Side-chain swaps in a minibinder against a bacterial OsmC-like protein

The target is a bacterial OsmC-like protein: MEEIHFYQVNVKWEKDRIGIASAPGLSSIQVATPPEFPGGHPGIWSPEHLFVASVNSCYMTTFLAIAKNSKLEFSDFESSANGKLEMVEGRYSITEIVLDAKIRISNESDRAKALKVMEKSEKVCLISNSIKTVVRLTANVVNFV

The starting minibinder is: GREERRARLREILRYAARLEDPERFRRELIAYLARELGVEDEHDPKSFLVYQIADVLAGDFTAQNISILFGLLDDDEPAFDALADFYERYRQ

Here is the predicted structure of the unmutated complex.
């Protein structure tokens, strides 16, 4: 029942502060130093974006798994994430990521259950539990007729 | 503590993986947990945990679901205790 999985990724320098990130069987993406740093490139994913995105996407996949097994019916899901980069004891660190998630439910009697599932999803997200960054959640449930 | 509860959960998972009638186990587990945790129906906010536990143990043994189950039960001693009590009664 216990399994070990490996996730192989590669990055190859292309030019300037830009590289190509790849993984077996996946589409490649450009990555670059973000524009706030010397030599940075606007309009391209940065390591900072990828770090924050890993938490945001893990939240979604965790929510989907729990919602499926918990018989929570929903028709829409969206989350955004903001990561805070700041100096801590002489070095830059992403100290906090705030998730802002919204789901649409079809039955108003599920509102409290939906909020509980959203909260527990963040708590058990494996990426959030694999990093030092503090992850916080703002959860919103809507039910539009 | 935590190591003991996780060892117990692994034992329960190994037992559940060998069930001949996982649907009966699921139904009886749902009923037991709902009573012990005071869950009235599927809309009760606590119901998510009852179904999460029962559905994973009844055959949804993906690594993600197992990881989620361990995380949820680390933080809910009453739910863990109820599961462990059910397991002891059922395995007889």
């Amino acid at each position: 029942m216990e399994e070990i999985h490996f996730y192989q990724v590669n990055v190859k320098w292309e030019k300037d502060r830009i590289g190509i990130a790849s993984a077996p069987g996946l589409s490649s993406i450009q990555v670059a130093t973000p524009p706030e740093f010397p030599g940075g490139h606007p309009g391209i994913w940065s390591p900072e974006h990828l770090f924050v995105a890993s938490v945001n996407s893990c939240y979604m996949t965790t929510f989907l798994a729990i919602a499926k097994n918990s018989k929570l019916e929903f028709s829409d899901f969206e989350s955004s994430a903001n990561g805070k980069l700041e100096m801590v004891e002489g070095r830059y660190s992403i100290t906090e990521i705030v998730l802002d998630a919204k789901i649409r439910i079809s039955n108003e009697s599920d509102r409290a259950k939906a909020l509980k599932v959203m909260e527990k999803s963040e708590k058990v997200c494996l990426i959030s539990n694999s990093i030092k960054t503090v992850v916080r959640l703002t959860a919103n449930v809507v039910n539009f007729v | 503590g935590r190591e003991e509860r996780r060892a117990r959960l692994r034992e329960i998972l190994r037992y559940a993986a060998r069930l001949e009638d996982p649907e009966r186990f699921r139904r009886e587990l749902i009923a037991y947990l709902a009573r012990e945790l005071g869950v009235e129906d599927e809309h009760d906010p606590k119901s998510f945990l009852v179904y999460q536990i029962a559905d994973v143990l009844a055959g949804d043994f993906t690594a993600q679901n197992i990881s989620i189950l361990f995380g949820l039960l680390d933080d809910d001693e009453p739910a863990f205790d109820a599961l462990a009590d059910f397991y002891e009664r059922y395995r007889q």

Every structure and binding outcome described here is a computational prediction, not a measurement.

The first trial is H43Y. The binder's His43 sits in a loop, where it rests against target Ser109 and hydrogen-bonds to target Asp110. Predicted engagement of the target wanes, and the starting design remains the running best. The variant cannot be placed reliably on the target, so its contacts are unknown. Tyrosine is longer than histidine and may be unable to present its polar group to Asp110.

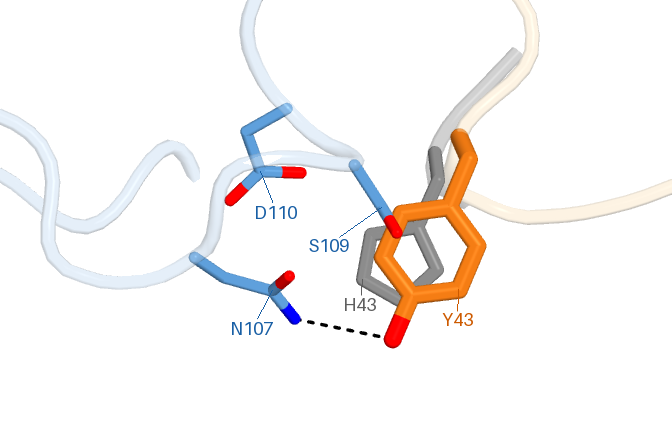
H43Y near target Asn107, Ser109 and Asp110, with the old side chain gray, the new one orange and target residues blue. Dashes in these pictures mark polar contacts in a single prediction; the description keeps to bonds found in a majority of the models.

Y51E changes a tyrosine in the binder's third helix that lies against target Ser70 and Lys71. Predicted binding goes down sharply, and the swap is dropped. No dependable bound structure emerges. A negative charge beside a lysine looks attractive, but it probably cannot replace the broad surface of an aromatic ring.

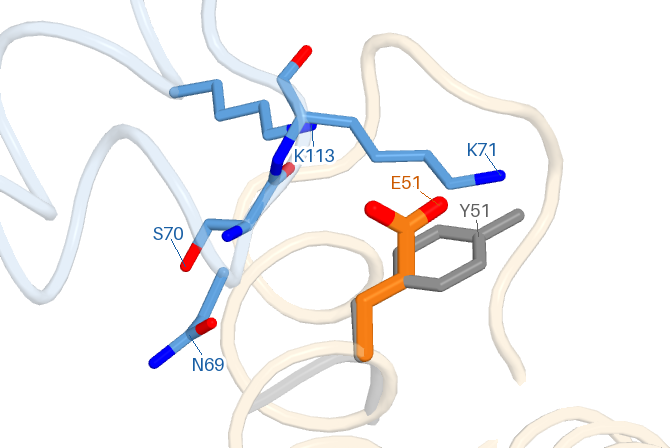
Y51E overlaid on the earlier design's pose, with target Asn69, Ser70, Lys71 and Lys113.

F48T alters the same helix. Binder Phe48 nestles among target Lys113, Lys116, Val117 and Lys120 and makes a backbone hydrogen bond to target Ser70. The variant's modelled binding falls far below the running best, and its placement is uncertain. Lysines have long hydrocarbon stems that, together with a valine, can cradle a ring. Threonine is likely too small to fill that space.

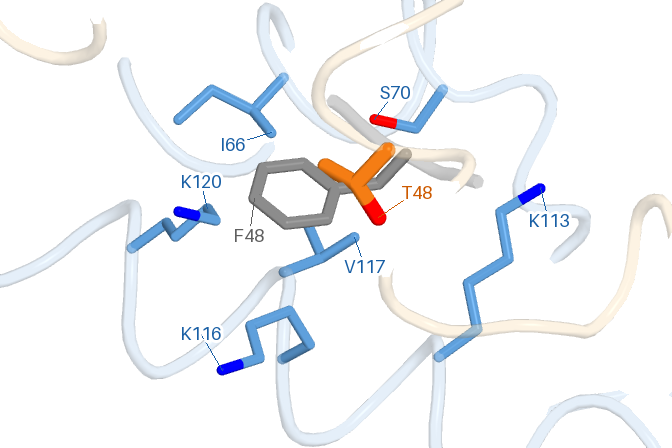
F48T among target Lys113, Lys116, Val117 and Lys120.

F61W+I68W introduces two tryptophans. The binder's loop residue Phe61 has no steady target contact, while its Ile68, in the fourth helix, touches target Thr62, Ile66 and Val124. Predicted engagement weakens greatly, with no trustworthy pose, and neither swap is kept. Tryptophan may overcrowd the patch that isoleucine fits, though the two effects cannot be separated.

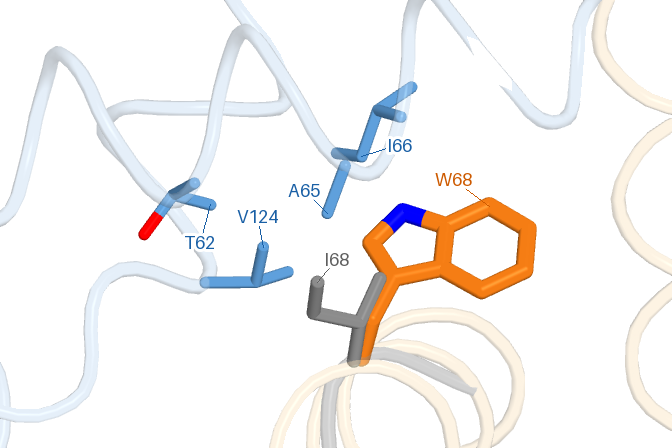
I68W overlaid on the earlier design's pose, with target Thr62, Ala65, Ile66 and Val124.

D60G removes the side chain of a binder loop aspartate that only grazes target Asn69. Computed binding drops steeply, and the variant finds no convincing position on the target. So faint a contact does not explain the loss. One possibility is that glycine, with its flexible backbone, loosens the loop between the third and fourth helices.

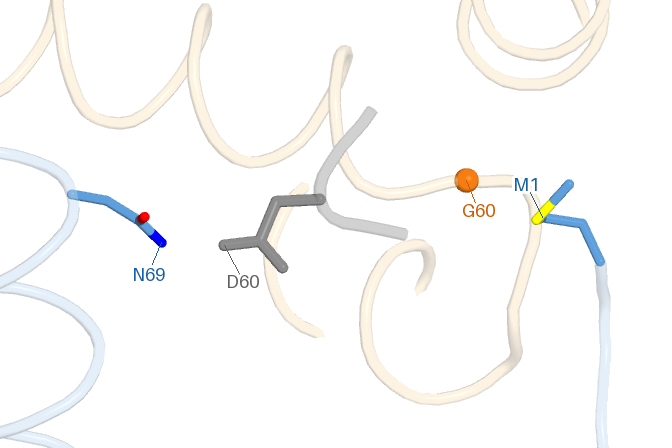
D60G overlaid on the earlier design's pose, with target Met1 and Asn69.

Y51Q returns to the binder tyrosine that covers target Ser70 and Lys71. The variant is predicted to underperform the running best by a wide margin, and its bound arrangement is unresolved. Since neutral glutamine and charged glutamate both fare badly, the missing ring is a likelier cause than charge.

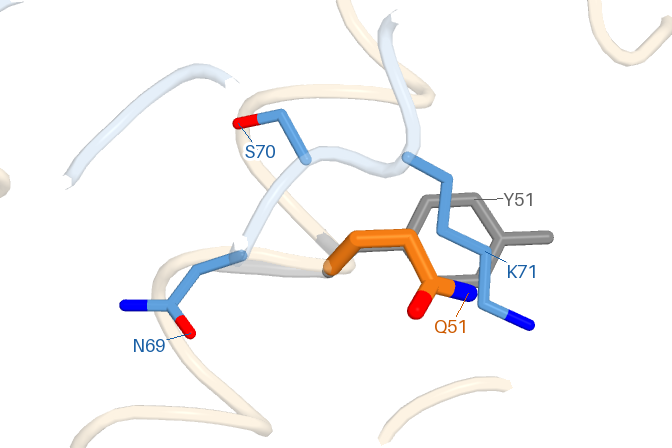
Y51Q overlaid on the earlier design's pose, with target Asn69, Ser70 and Lys71.

F48D+F61M replaces two binder phenylalanines: Phe48, held by target Val117 and the surrounding lysines, and Phe61, which has no lasting partner on the target. Modelled engagement falls off heavily, leaving no reliable pose, and the starting design stands. The result echoes F48T and suggests that nearby positive charges do not make a short acid a substitute for the ring, although F61M is not tested alone.

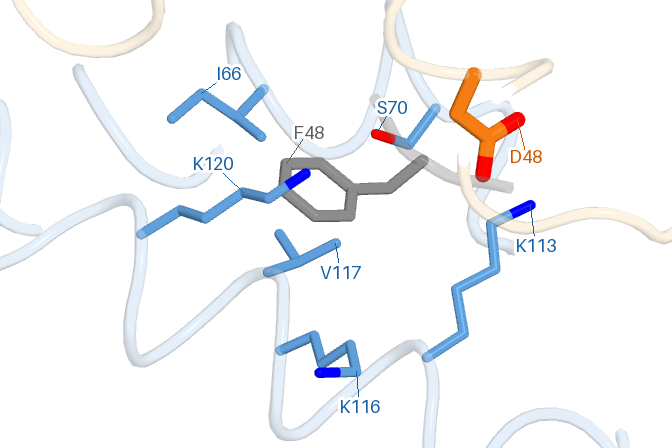
F48D with target Lys113, Lys116, Val117 and Lys120.

F48Y adds a hydroxyl to the binder ring lying among target Lys113, Lys116, Val117 and Lys120. Predicted binding goes up, and this variant becomes the running best. Tyr48 keeps those contacts and the backbone hydrogen bond to target Ser70, while binder Gln52 gains a backbone-to-backbone hydrogen bond with target Asn69. Tyrosine plausibly preserves the aromatic fit while offering a polar tip suited to lysine-rich surroundings, though no specific bond to the hydroxyl is evident.

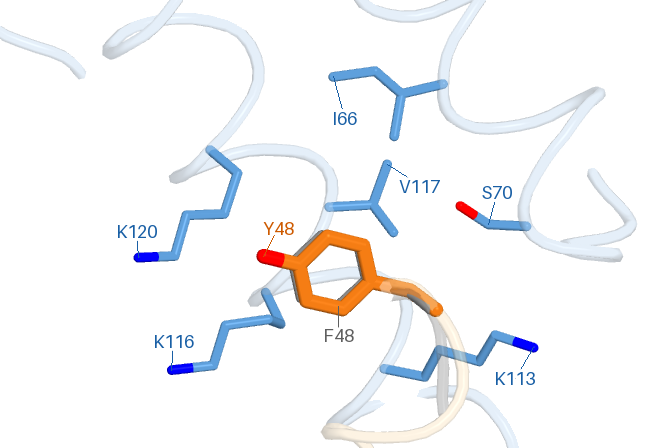
F48Y with target Ser70, Lys113, Lys116, Val117 and Lys120.

Q52F acts one helical turn along, where binder Gln52 makes that backbone bond with target Asn69. The variant's predicted binding far outperforms the running best, and the swap is carried forward with F48Y. Phe52 retains the bond and presses against target Ile66 and Asn69. Elsewhere on the binder, Tyr48 reaches target Ile66, Asp55 meets target Asn69 and Asp60 forms a salt bridge with target Lys68, while Asn65 loses its hydrogen bond to Asn69. The new ring probably covers the target's hydrophobic isoleucine better and helps its neighbours settle into place.

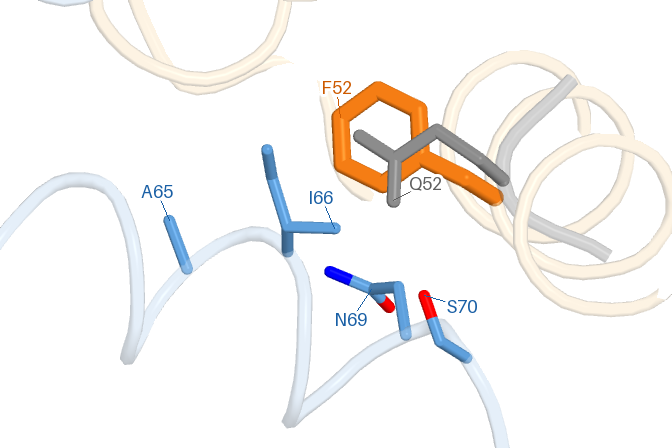
Q52F with target Ala65, Ile66, Asn69 and Ser70.

D55N+F61M changes binder Asp55, which touches target Asn69 from the third helix, and Phe61, still without a steady target contact. Predicted engagement intensifies, and both swaps join the running best. Asn55 stays against Asn69 and hydrogen-bonds to its backbone, while Met61 makes no lasting contact. Binder Val56 now touches Asn69 too. Target Lys71 gains a salt bridge with binder Glu42 and no longer lies close to the like charge of binder Arg26. Asparagine can donate a hydrogen bond where aspartate cannot, which is a plausible reason for the gain, but the credit belongs to the pair.

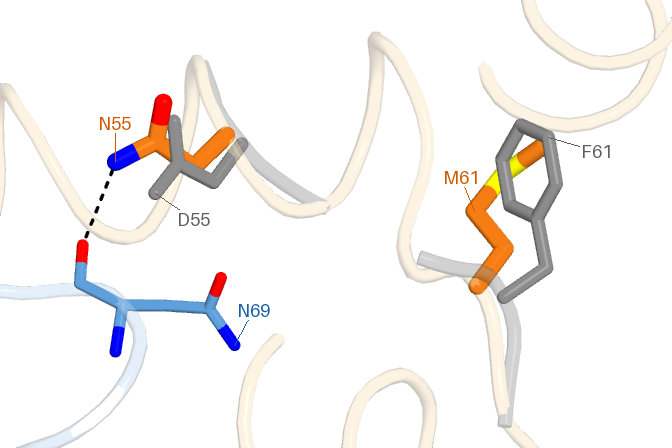
D55N+F61M with target Asn69.

D44Q+V56Q places glutamines at binder Asp44, a loop residue that brushes target Lys113, and at Val56, which leans on target Asn69 from the third helix. Computed binding goes down, so both are discarded. Gln44 remains marginal, Gln56 hydrogen-bonds to Asn69, and binder Asp75 gains a salt bridge with target Lys120 and contact with Lys123. However, the binder loses the packing of Arg14 against target Met1 and of Asn55 against Asn69, along with Asp60's salt bridge. The new polar contacts may not repay the disturbance around them.

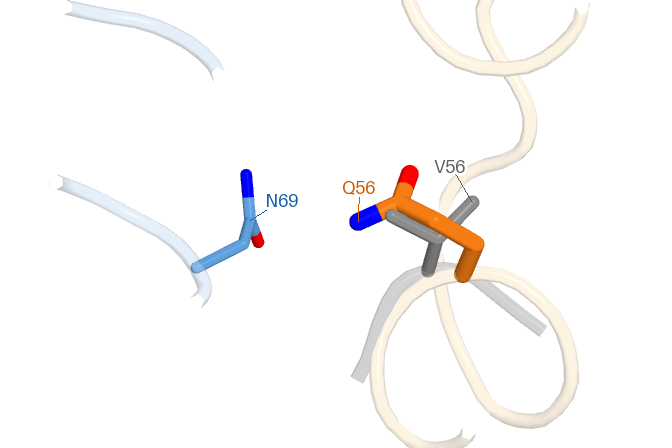
V56Q with target Asn69.

Y48H+N55Y changes binder Tyr48, which spans target Ile66, Val117 and the nearby lysines, and Asn55, which bonds to the backbone of target Asn69. The variant's modelled binding underperforms the running best. His48 keeps the other contacts but loses Ile66, and Tyr55 touches Asn69 without the hydrogen bond. Binder Pro45 and Gln64 also stop resting on target Lys116 and Ala65, respectively. The smaller ring at 48, the missing amide at 55, or both could be responsible.

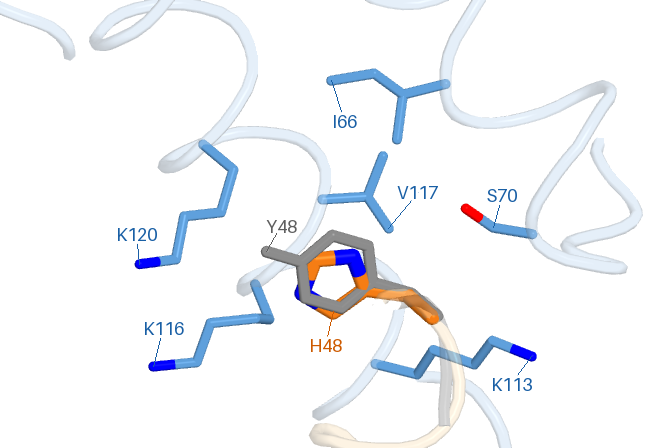
Y48H with target Ile66, Lys113, Lys116, Val117 and Lys120.

S67A removes a hydroxyl from a serine in the binder's fourth helix that has no consistent target contact. Predicted engagement persists essentially unchanged, and the swap is not adopted. Ala67 has no regular partner either, and exchanging small residues outside the contact surface probably matters little.

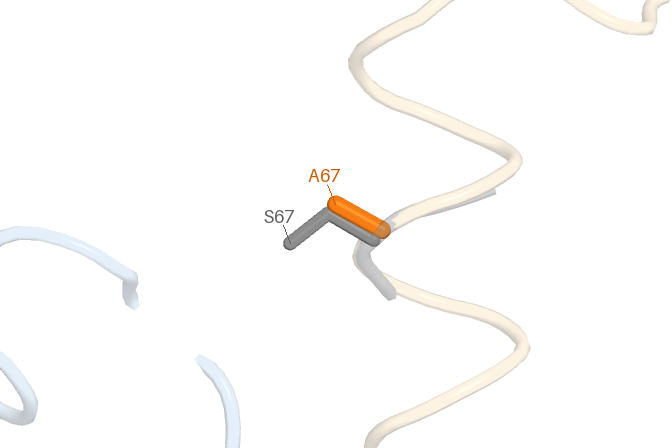
S67A, with no target residue near enough to be drawn.

V56Y+D60L alters binder Val56, which rests on target Asn69, and Asp60, which forms a salt bridge with target Lys68 and a hydrogen bond with Asn69. Expected binding goes down, and the running best stays. Tyr56 has no steady contact, Leu60 only skims Asn69, and binder Asn55 no longer packs against it. Binder Met61, Leu72 and Asp75 gain contacts with target Asn69, Ile66 and Lys120, respectively, apparently without making up the difference. Either bulkier side chain might upset the fit around Asn69.

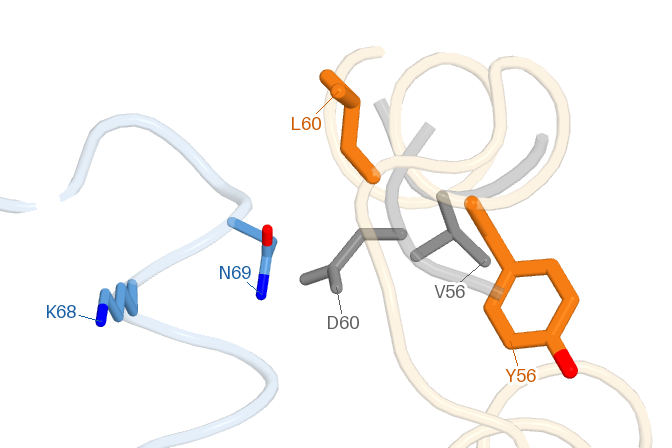
V56Y+D60L with target Lys68 and Asn69.

Y48E+D60E puts glutamate in place of binder Tyr48, seated among target Ile66, Val117 and the lysines, and of Asp60, bonded to target Lys68 and Asn69. The variant's predicted binding trails far behind the running best. Glu48 gains a salt bridge with target Lys120 but loses Ile66. Glu60 keeps the bridge to Lys68 and touches Asn69 without a hydrogen bond. Given the other swaps at 48, loss of the ring is the likelier cause, though it is not isolated here. A surface salt bridge competes with water and often repays little of the cost of lost packing.

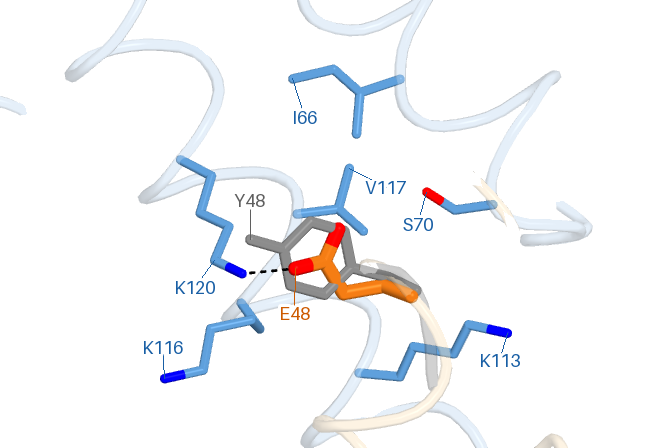
Y48E with target Ile66, Lys113, Lys116, Val117 and Lys120.

D60A trims the binder aspartate that bonds to target Lys68 and Asn69 down to a methyl side chain. Modelled engagement holds about level, and the running best is retained. Ala60 has no salt bridge and hardly reaches Asn69, while binder Asn55 and Gln64 lose their packing against target Asn69 and Ala65. Asp60's polar contacts therefore seem dispensable. This fits the idea that glycine's problem is flexibility, although D60G was made in an earlier design.

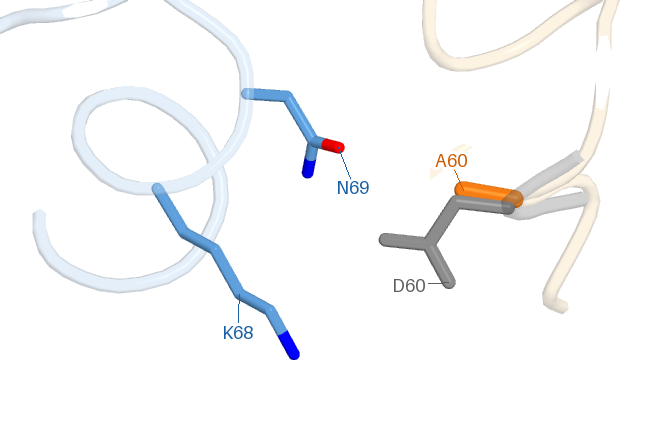
D60A with target Lys68 and Asn69.

The best design overall is F48Y+Q52F+D55N+F61M, which has a confidently modelled interface and is predicted to bind far better than the start: GREERRARLREILRYAARLEDPERFRRELIAYLARELGVEDEHDPKSYLVYFIANVLAGDMTAQNISILFGLLDDDEPAFDALADFYERYRQ

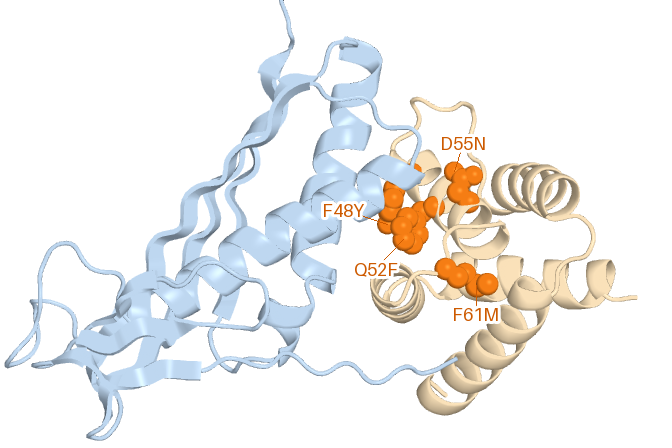
The whole final complex, with the target pale blue, the binder pale orange and the side chains that differ from the start as orange spheres.

Against this target, the predictions favor an aromatic face on the binder's third helix. Position 48 suits a large ring, with tyrosine the best of those tried, lying among target Ile66, Val117, Lys113, Lys116 and Lys120. Position 51 favors tyrosine over target Ser70 and Lys71, and position 52 favors phenylalanine against target Ile66 and Asn69. Around Asn69, the preferred binder residues are compact: valine at 56 and a hydrogen-bonding asparagine at 55, whose benefit is seen only together with Met61. On the flanks, the predictions support keeping binder His43 beside target Asp110, and binder Ile68 on target Thr62, Ile66 and Val124.

The predictions disfavor small or acidic residues at binder position 48, removal of the ring at 51, tyrosine at 43 and glycine at 60, where alanine is tolerated. Bulky rings at 55, 56 and 68 also look unpromising, though each appears only in a paired swap. An added salt bridge or hydrogen bond is not expected to help if it comes at the cost of close packing.